# Side-chain swaps in a minibinder against an HTH cro/C1-type protein

The target was an HTH cro/C1-type domain-containing protein from Gammaproteobacteria.

Target sequence: MEALTGGRLTLGETIQAIRQCDEIKQSDFAKKLGVSKSYLCDLEKNRKEVSLKKAVEFAKILEYSEEFFVQLALEDMFERQGLHFELKVSKAA

Starting minibinder, 63 residues: SKYSDEFIERVLEVALKHGIISEQLYNTLMSYVGDPEIEGIVDQLIDYIEDRMSEEEKEEVLN

Folding the sequences together gives this model.
């Protein structure tokens, strides 16, 4: 993928992509994460905010970087607050 | 907030020095220290950072 566009993946979208890449049913993936299917559905559709502590737990279970998941969760939190992140658009070219 | 502004700033300084956080994250968070709308987010991040600090780094924060 060329330098990042103006859009980013949320933590939920990233978790969904991991599940779909491995072709795992939502119900089975929810069990893996220790959450209900309805929680996972909400998470994947960005209707559920994830604490940094929960992001670390998910990263450990999925064997992904804890720092990466925390970064995504943090960015999601700022966006939900409507606060302006001074992210440099130059990454989007 | 769970933490004073001075404590938050010090944790961020030490974390940046030791590579625990990026310069971009440091600059962003420093611009929001003391902002009541995001203090819950900052508190969570400080907890995350401290959990990854060595005992020596934690001592550095307090000195």
């Amino acid at each position: 993928m060329e330098a990042l566009t103006g859009g980013r993946l949320t933590l939920g979208e990233t978790i969904q992509a991991i599940r779909q890449c491995d072709e795992i049913k939502q119900s089975d993936f929810a069990k893996k994460l220790g959450v209900s299917k309805s929680y996972l559905c909400d998470l994947e559709k960005n209707r559920k905010e994830v604490s940094l502590k929960k992001a670390v737990e998910f990263a450990k279970i999925l064997e992904y970087s804890e720092e990466f998941f925390v970064q995504l969760a943090l960015e999601d939190m700022f966006e939900r607050q409507g606060l302006h992140f001074e992210l440099k658009v130059s990454k989007a070219a | 907030s769970k933490y004073s502004d001075e404590f938050i700033e010090r944790v961020l300084e030490v974390a940046l020095k030791h590579g625990i956080i990026s310069e971009q994250l440091y600059n962003t968070l420093m611009s929001y220290v003391g902002d009541p709308e995001i203090e819950g987010i900052v508190d969570q991040l400080i907890d995350y950072i401290e959990d990854r600090m060595s005992e020596e780094e934690k001592e550095e924060v307090l000195n």

Every structure here was computed, and every statement about binding is a prediction from a modelled interface, with nothing measured.

## The site

The site was largely hydrophobic. From the binder's second helix, L25 touched target L74, T28 touched target F85, and Y32 lay against target F78 and L83. From its third helix, I38 and I41 met target F78, with I41 also reaching target M77. Binder Q44 and L45 sat against target L52, binder Y48 covered target V56 and V70, and binder R52 formed a salt bridge with target E66.

All swaps were in the binder, and each design was built on the current lead, the best one up to that point.

## Design 1: D5->E

Binder D5, in the first helix, had no lasting contact with the target. What D5->E did to predicted binding was strengthen it.

Glutamate kept the negative charge and added one methylene group, but it made no lasting contact either, so the contacts did not explain the gain. This design became the current lead.

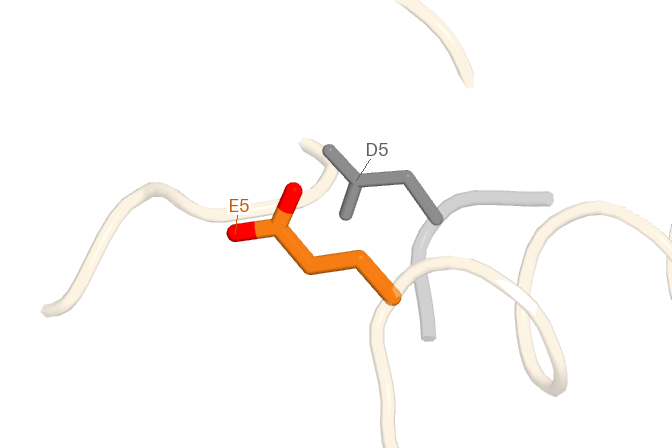
D5->E, with the old side chain in gray and the new in orange; target residues, blue in close-ups, are too distant to appear here. Here and below, any dashes link polar atoms that lie close in one sampled model; only those that persist from model to model count as bonds in the text.

## Design 2: Y32->R

Consider Y32->R, which replaced a second-helix tyrosine resting on target L83 and F85. Relative to the current lead, predicted affinity was lowered.

Arginine only grazed target L83. The backbone hydrogen bond from binder S22 moved from target V89 to K88, and binder I20 gained one with target S90. A flexible, charged side chain probably suited this nonpolar patch less well than the tyrosine ring. Y32 stayed.

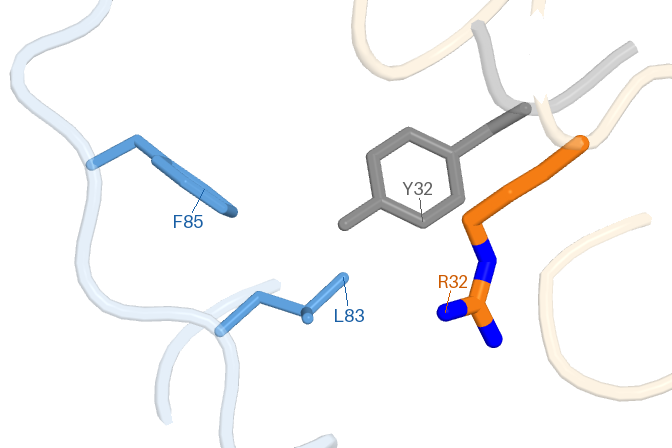
Y32->R beside target L83 and F85.

## Design 3: L45->K

Binder L45, in the third helix, leaned on target L52. According to the prediction, L45->K made the binder far worse at holding the target.

No reliable binding arrangement emerged. The likely reason was that lysine brought a charge among hydrophobic side chains, where shedding its water would be costly. The swap was dropped.

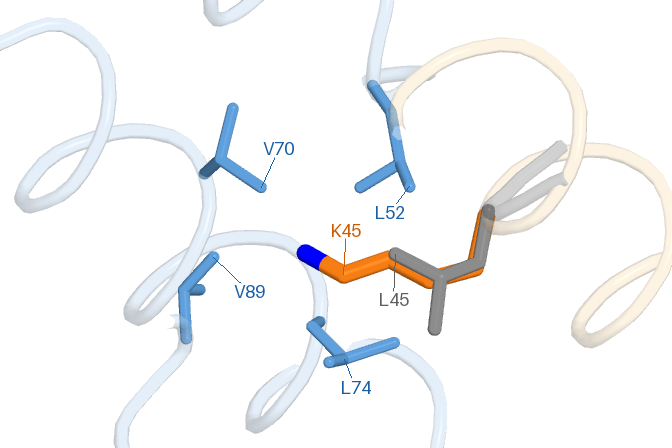
L45->K overlaid on the earlier pose, with target L52, V70, L74 and V89.

## Design 4: I21->A and E37->K

Both positions lay in binder loops, where I21 brushed target V89 and S90, and E37 brushed target Q81. With I21->A and E37->K, predicted binding deteriorated sharply relative to the current lead.

A21 made no lasting contact, while K37 lay against target L83. The binder shifted, gaining second-helix contacts with target F78, F85 and L87 but losing the hydrogen bonds from its S22 to target K88 and V89. Alanine may have left that loop poorly supported, although the two effects could not be separated. Neither swap was kept.

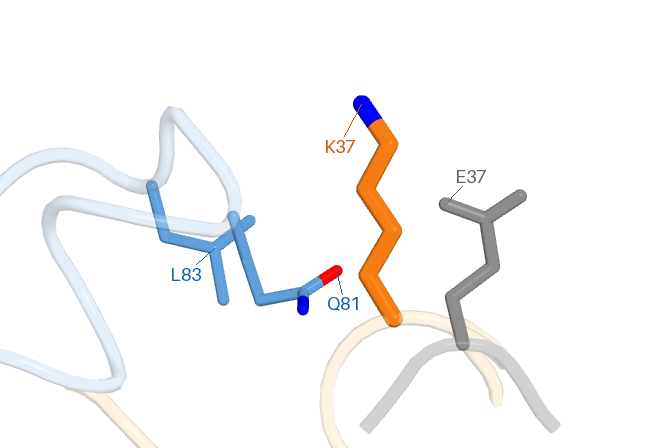
E37->K with target Q81 and L83.

## Design 5: Y48->K

Binder Y48, in the third helix, spanned target V56, V70 and V89. What Y48->K did to modelled binding was weaken it severely.

The binder could no longer be placed with confidence. A cluster of valines offers a broad nonpolar surface, which a thin, charged lysine would probably cover poorly. The current lead retained Y48.

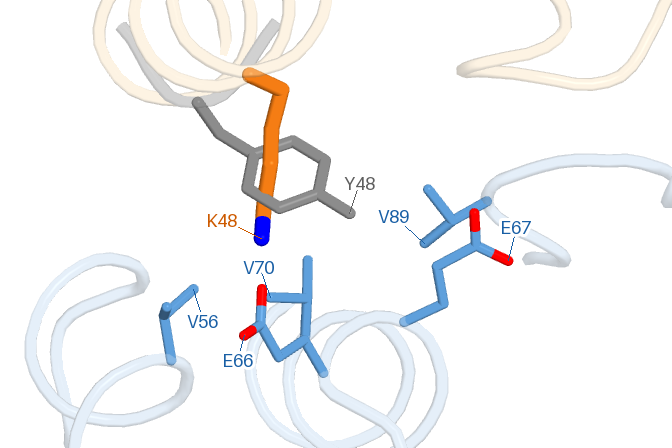
Y48->K overlaid on the earlier pose, with target V56, E66, E67, V70 and V89.

## Design 6: I20->V and I21->R

Consider I20->V with I21->R, at neighbouring loop positions that each lightly touched target V89 and S90. Predicted affinity fell far below that of the current lead.

The model found no convincing complex. Since the isoleucines had made so little contact, they may have mattered by shaping the binder's own loop, which either a smaller side chain or a new charge could disturb. Both swaps were discarded.

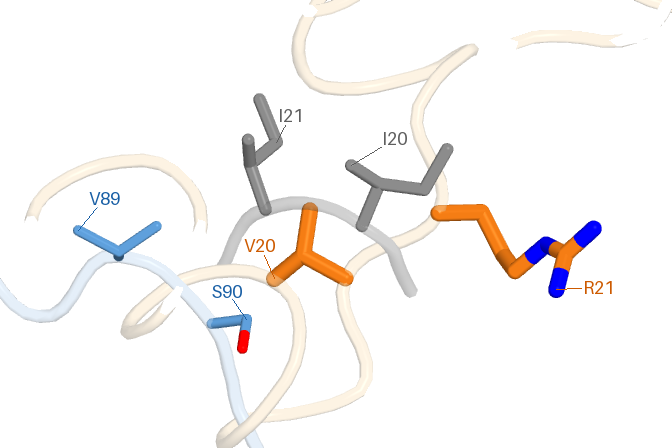
I20->V and I21->R overlaid on the earlier pose, near target V89 and S90.

## Design 7: I21->Y and L25->Y

Binder I21 skimmed target V89 and S90, while L25, in the second helix, nestled against target L74, L87 and V89. According to the prediction, I21->Y and L25->Y made the binder much worse at holding the target.

Y21 reached target L74, and Y25 met target Q71, E75, F85 and L87, hydrogen bonding to E75. The binder moved, and its D47 gained a salt bridge with target K53, but its S22 lost the bonds to the target backbone. The larger rings plausibly forced a fit whose new contacts did not repay that loss. The current lead was unchanged.

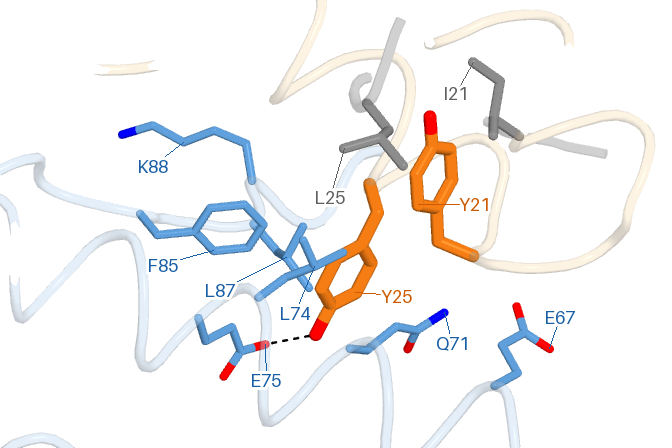
I21->Y and L25->Y amid target residues including Q71, L74, E75, F85 and L87.

## Design 8: T28->I and L45->S

Binder T28, in the second helix, touched target F85 and L87, and L45, in the third, touched target L52. With T28->I and L45->S, predicted binding improved relative to the current lead.

I28 lay against target F78 and F85, while S45 only grazed target L52 and L74. Binder Q24 gained contact with target L87, and binder Y32 lost target F85. Isoleucine probably suited the two phenylalanines better than polar threonine, and small, neutral serine may have fitted where lysine had not. Neither swap was tried alone, so the credit belonged to the pair. This design, still carrying E5, became the current lead.

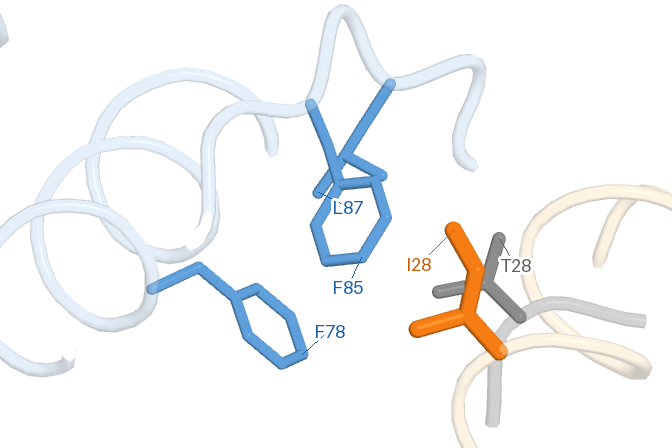
T28->I with target F78, F85 and L87.

## Design 9: Y32->H

In the current lead, binder Y32 rested on target L83. What Y32->H did to predicted binding was weaken it greatly.

Histidine still touched target L83, but the binder shifted and its S22 let go of target K88 and V89. The smaller, more polar ring may have seated the second helix differently, with effects reaching the preceding loop. Tyrosine was retained.

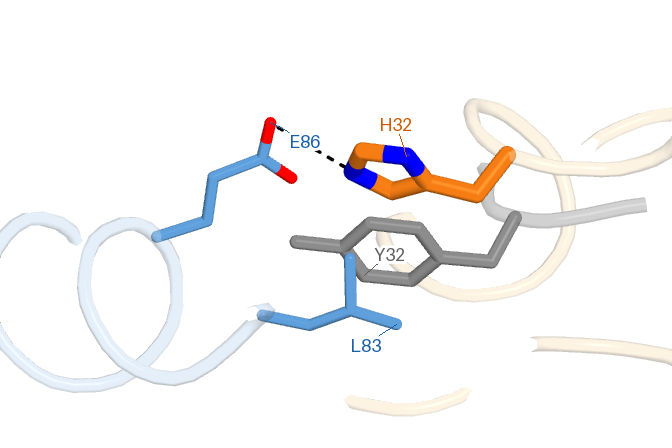
Y32->H with target L83 and E86, the old binder overlaid on the new pose.

## Design 10: I21->L and Y48->I

Consider I21->L with Y48->I. Binder I21 had faint contact with target V89, S90 and K91, and Y48 covered target V56, V70 and V89. Relative to the current lead, expected affinity was greatly lowered.

There was no dependable pose to inspect. Both replacements were hydrophobic, which suggested that size or shape mattered at one or both positions. Neither was carried forward.

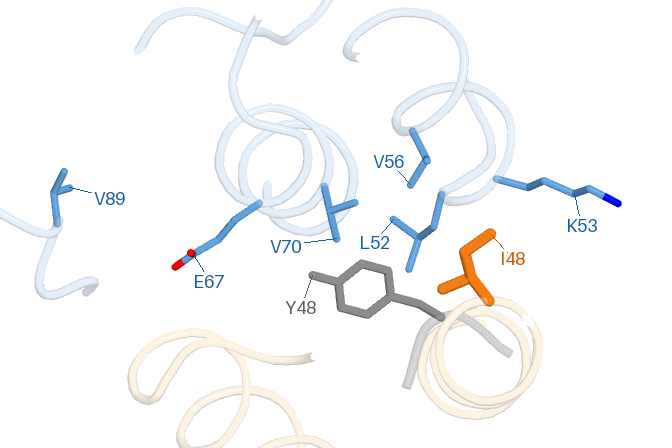
Y48->I among target residues including L52, V56, V70 and V89.

## Design 11: Q44->D and Y48->I

Binder Q44 touched target S51, L52 and M77 and hydrogen bonded to the L52 backbone. One helical turn along, Y48 covered the target's valines. According to the prediction, Q44->D with Y48->I left the binder far less able to hold the target.

The binder's placement was again uncertain. Aspartate is shorter than glutamine and lacks its side-chain hydrogen bond donor, so it may have forfeited the backbone bond. However, Y48->I was shared with the previous design and could have explained both results. The pair was dropped.

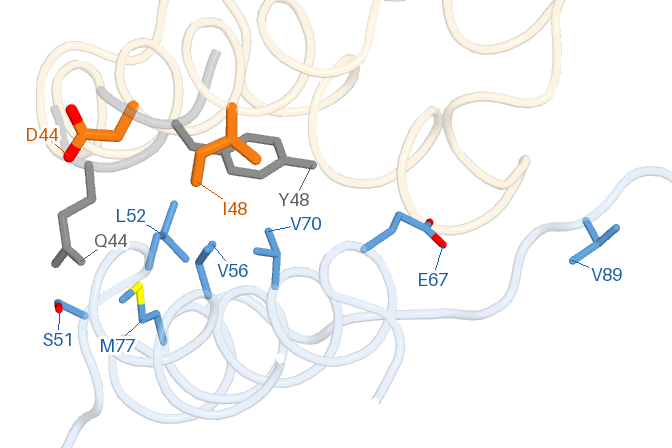
Q44->D and Y48->I with target residues including S51, L52, V56, V70 and M77.

## Design 12: Y48->L

This swap changed only the binder tyrosine over target V56, V70 and V89. With Y48->L, computed binding deteriorated relative to the current lead.

Leucine kept target V56 and V70 and added L52, but no longer reached V89. Binder S22 also stopped packing against target K88. Leucine apparently supplied suitable nonpolar chemistry without the ring's reach. Y48 remained.

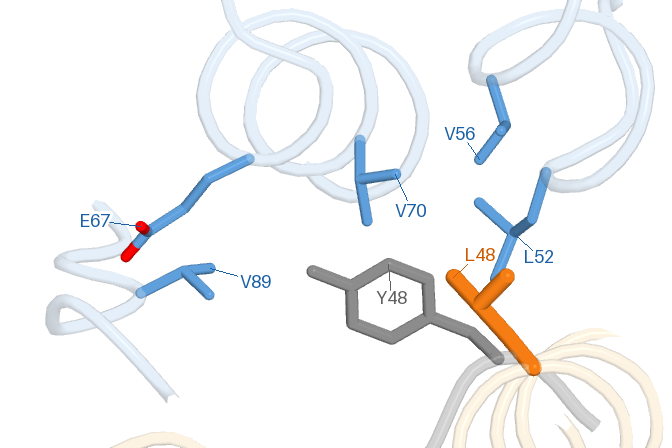
Y48->L with target L52, V56, E67, V70 and V89.

## Design 13: I38->H

Binder I38, early in the third helix, lay against target Q81. What I38->H did to modelled binding was weaken it drastically.

Histidine hydrogen bonded to target Q81 and binder L25 gained target L87, but binder Y32 lost target L83. The new polar bond probably could not replace the particular fit of isoleucine. The swap was not kept.

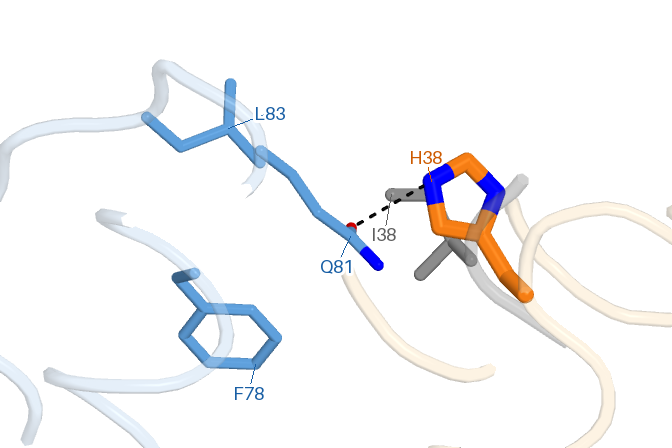
I38->H beside target F78, Q81 and L83.

## Design 14: I38->L

Consider I38->L, which exchanged the same neighbour of target Q81 for its isomer. Predicted affinity dropped far below that of the current lead.

No trustworthy complex resulted, leaving no contacts to explain so large an effect. Isoleucine branches at its beta carbon, whereas leucine and histidine do not, so that shape may have been important. I38 stayed.

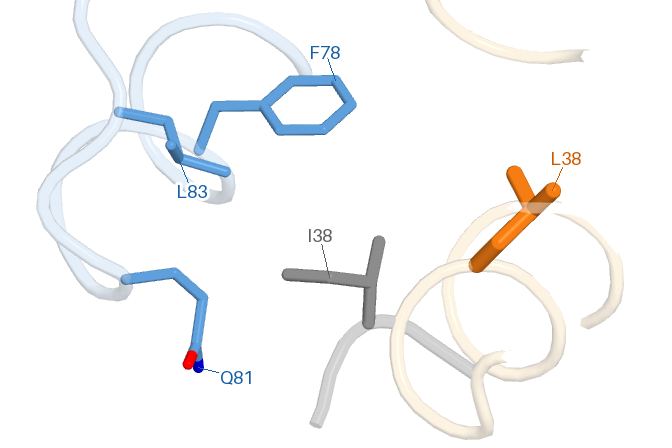
I38->L overlaid on the earlier pose, with target F78, Q81 and L83.

## Design 15: S22->T and Y32->M

Binder loop residue S22 hydrogen bonded to the backbone of target K88 and V89 and touched S90, while binder Y32 rested on target L83. According to the prediction, S22->T and Y32->M made the binder much worse at holding the target.

T22 had no lasting contact, M32 met target F78 instead of L83, and binder L25 lost target L74. Threonine's extra methyl group may have crowded the loop, but swaps at position 32 alone had also disturbed it, so either change could have been responsible. Both were discarded.

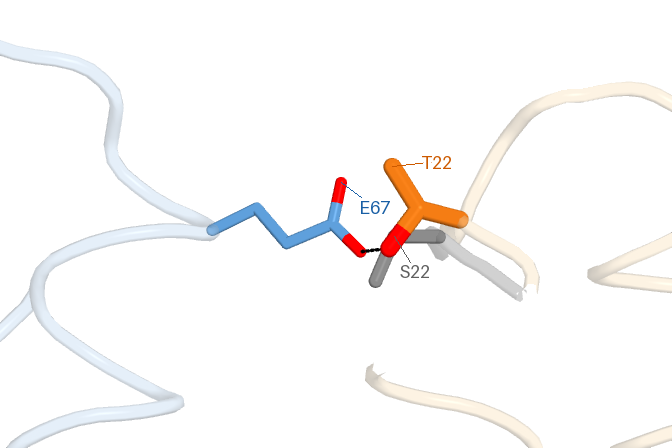
S22->T with target E67, the old binder overlaid on the new pose.

## Design 16: L25->P and L29->A

In the second helix, binder L25 touched target L74 and V89, and L29 brushed target F78. With L25->P and L29->A, predicted binding deteriorated steeply relative to the current lead.

Both new residues met target F78 in a shifted pose, and binder S22 lost its bonds to target K88 and V89. Proline, which lacks a backbone NH, may have distorted the helix, and removing two leucines may have loosened its packing. Neither swap was adopted.

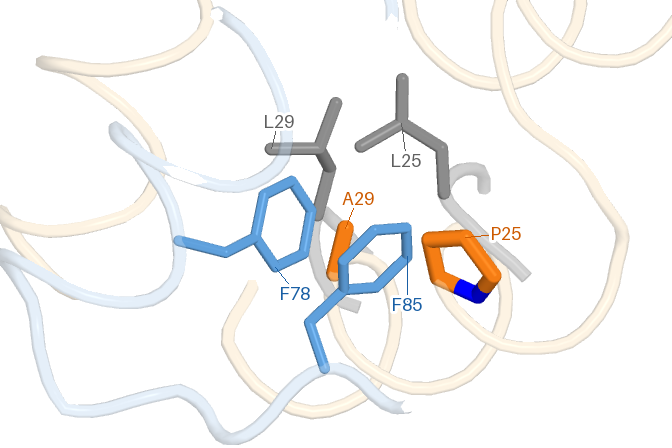
L25->P and L29->A with target F78 and F85, the old binder overlaid on the new pose.

## The final design

The best overall was design 8, carrying D5->E, T28->I and L45->S. It was predicted to bind far better than the starting minibinder, and its interface was modelled with confidence.

Final sequence: SKYSEEFIERVLEVALKHGIISEQLYNILMSYVGDPEIEGIVDQSIDYIEDRMSEEEKEEVLN

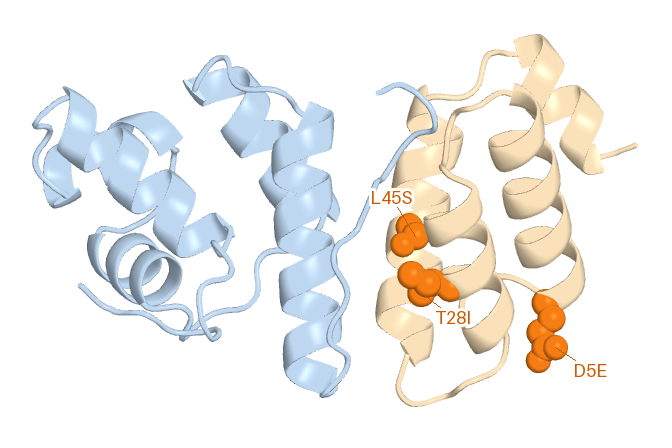
The whole final complex, with the target in pale blue, the binder in pale orange and side chains that differ from the start as orange spheres.

## What this target wants from a binder

The predictions favored a closely fitted hydrophobic face, with tyrosine at binder position 48 across target V56, V70 and V89, tyrosine at 32 on target L83, and isoleucine at 38 beside target Q81. Single swaps supported each choice. The face also included binder L25 on target L74 and V89, and binder I41, never varied, on target M77 and F78. Isoleucine at 28, against target F78 and F85, was favored together with a small serine at 45.

Polar contacts bordered this face. Binder S22 and Q24 hydrogen bonded to the target backbone at E86, K88 and V89, binder Q44 bonded to the backbone of target L52, and binder R52 paired with target E66. None of these residues was swapped alone, but every design that lost the S22 bonds was predicted to bind less well.

The predictions disfavored a positive charge at binder positions 32, 45 or 48, histidine at 32 or 38, and even leucine at 38 or 48. They also disfavored every paired swap involving binder I21 or L25. Above all, they favored keeping the binder's loop against the target backbone over gaining new contacts in a shifted pose.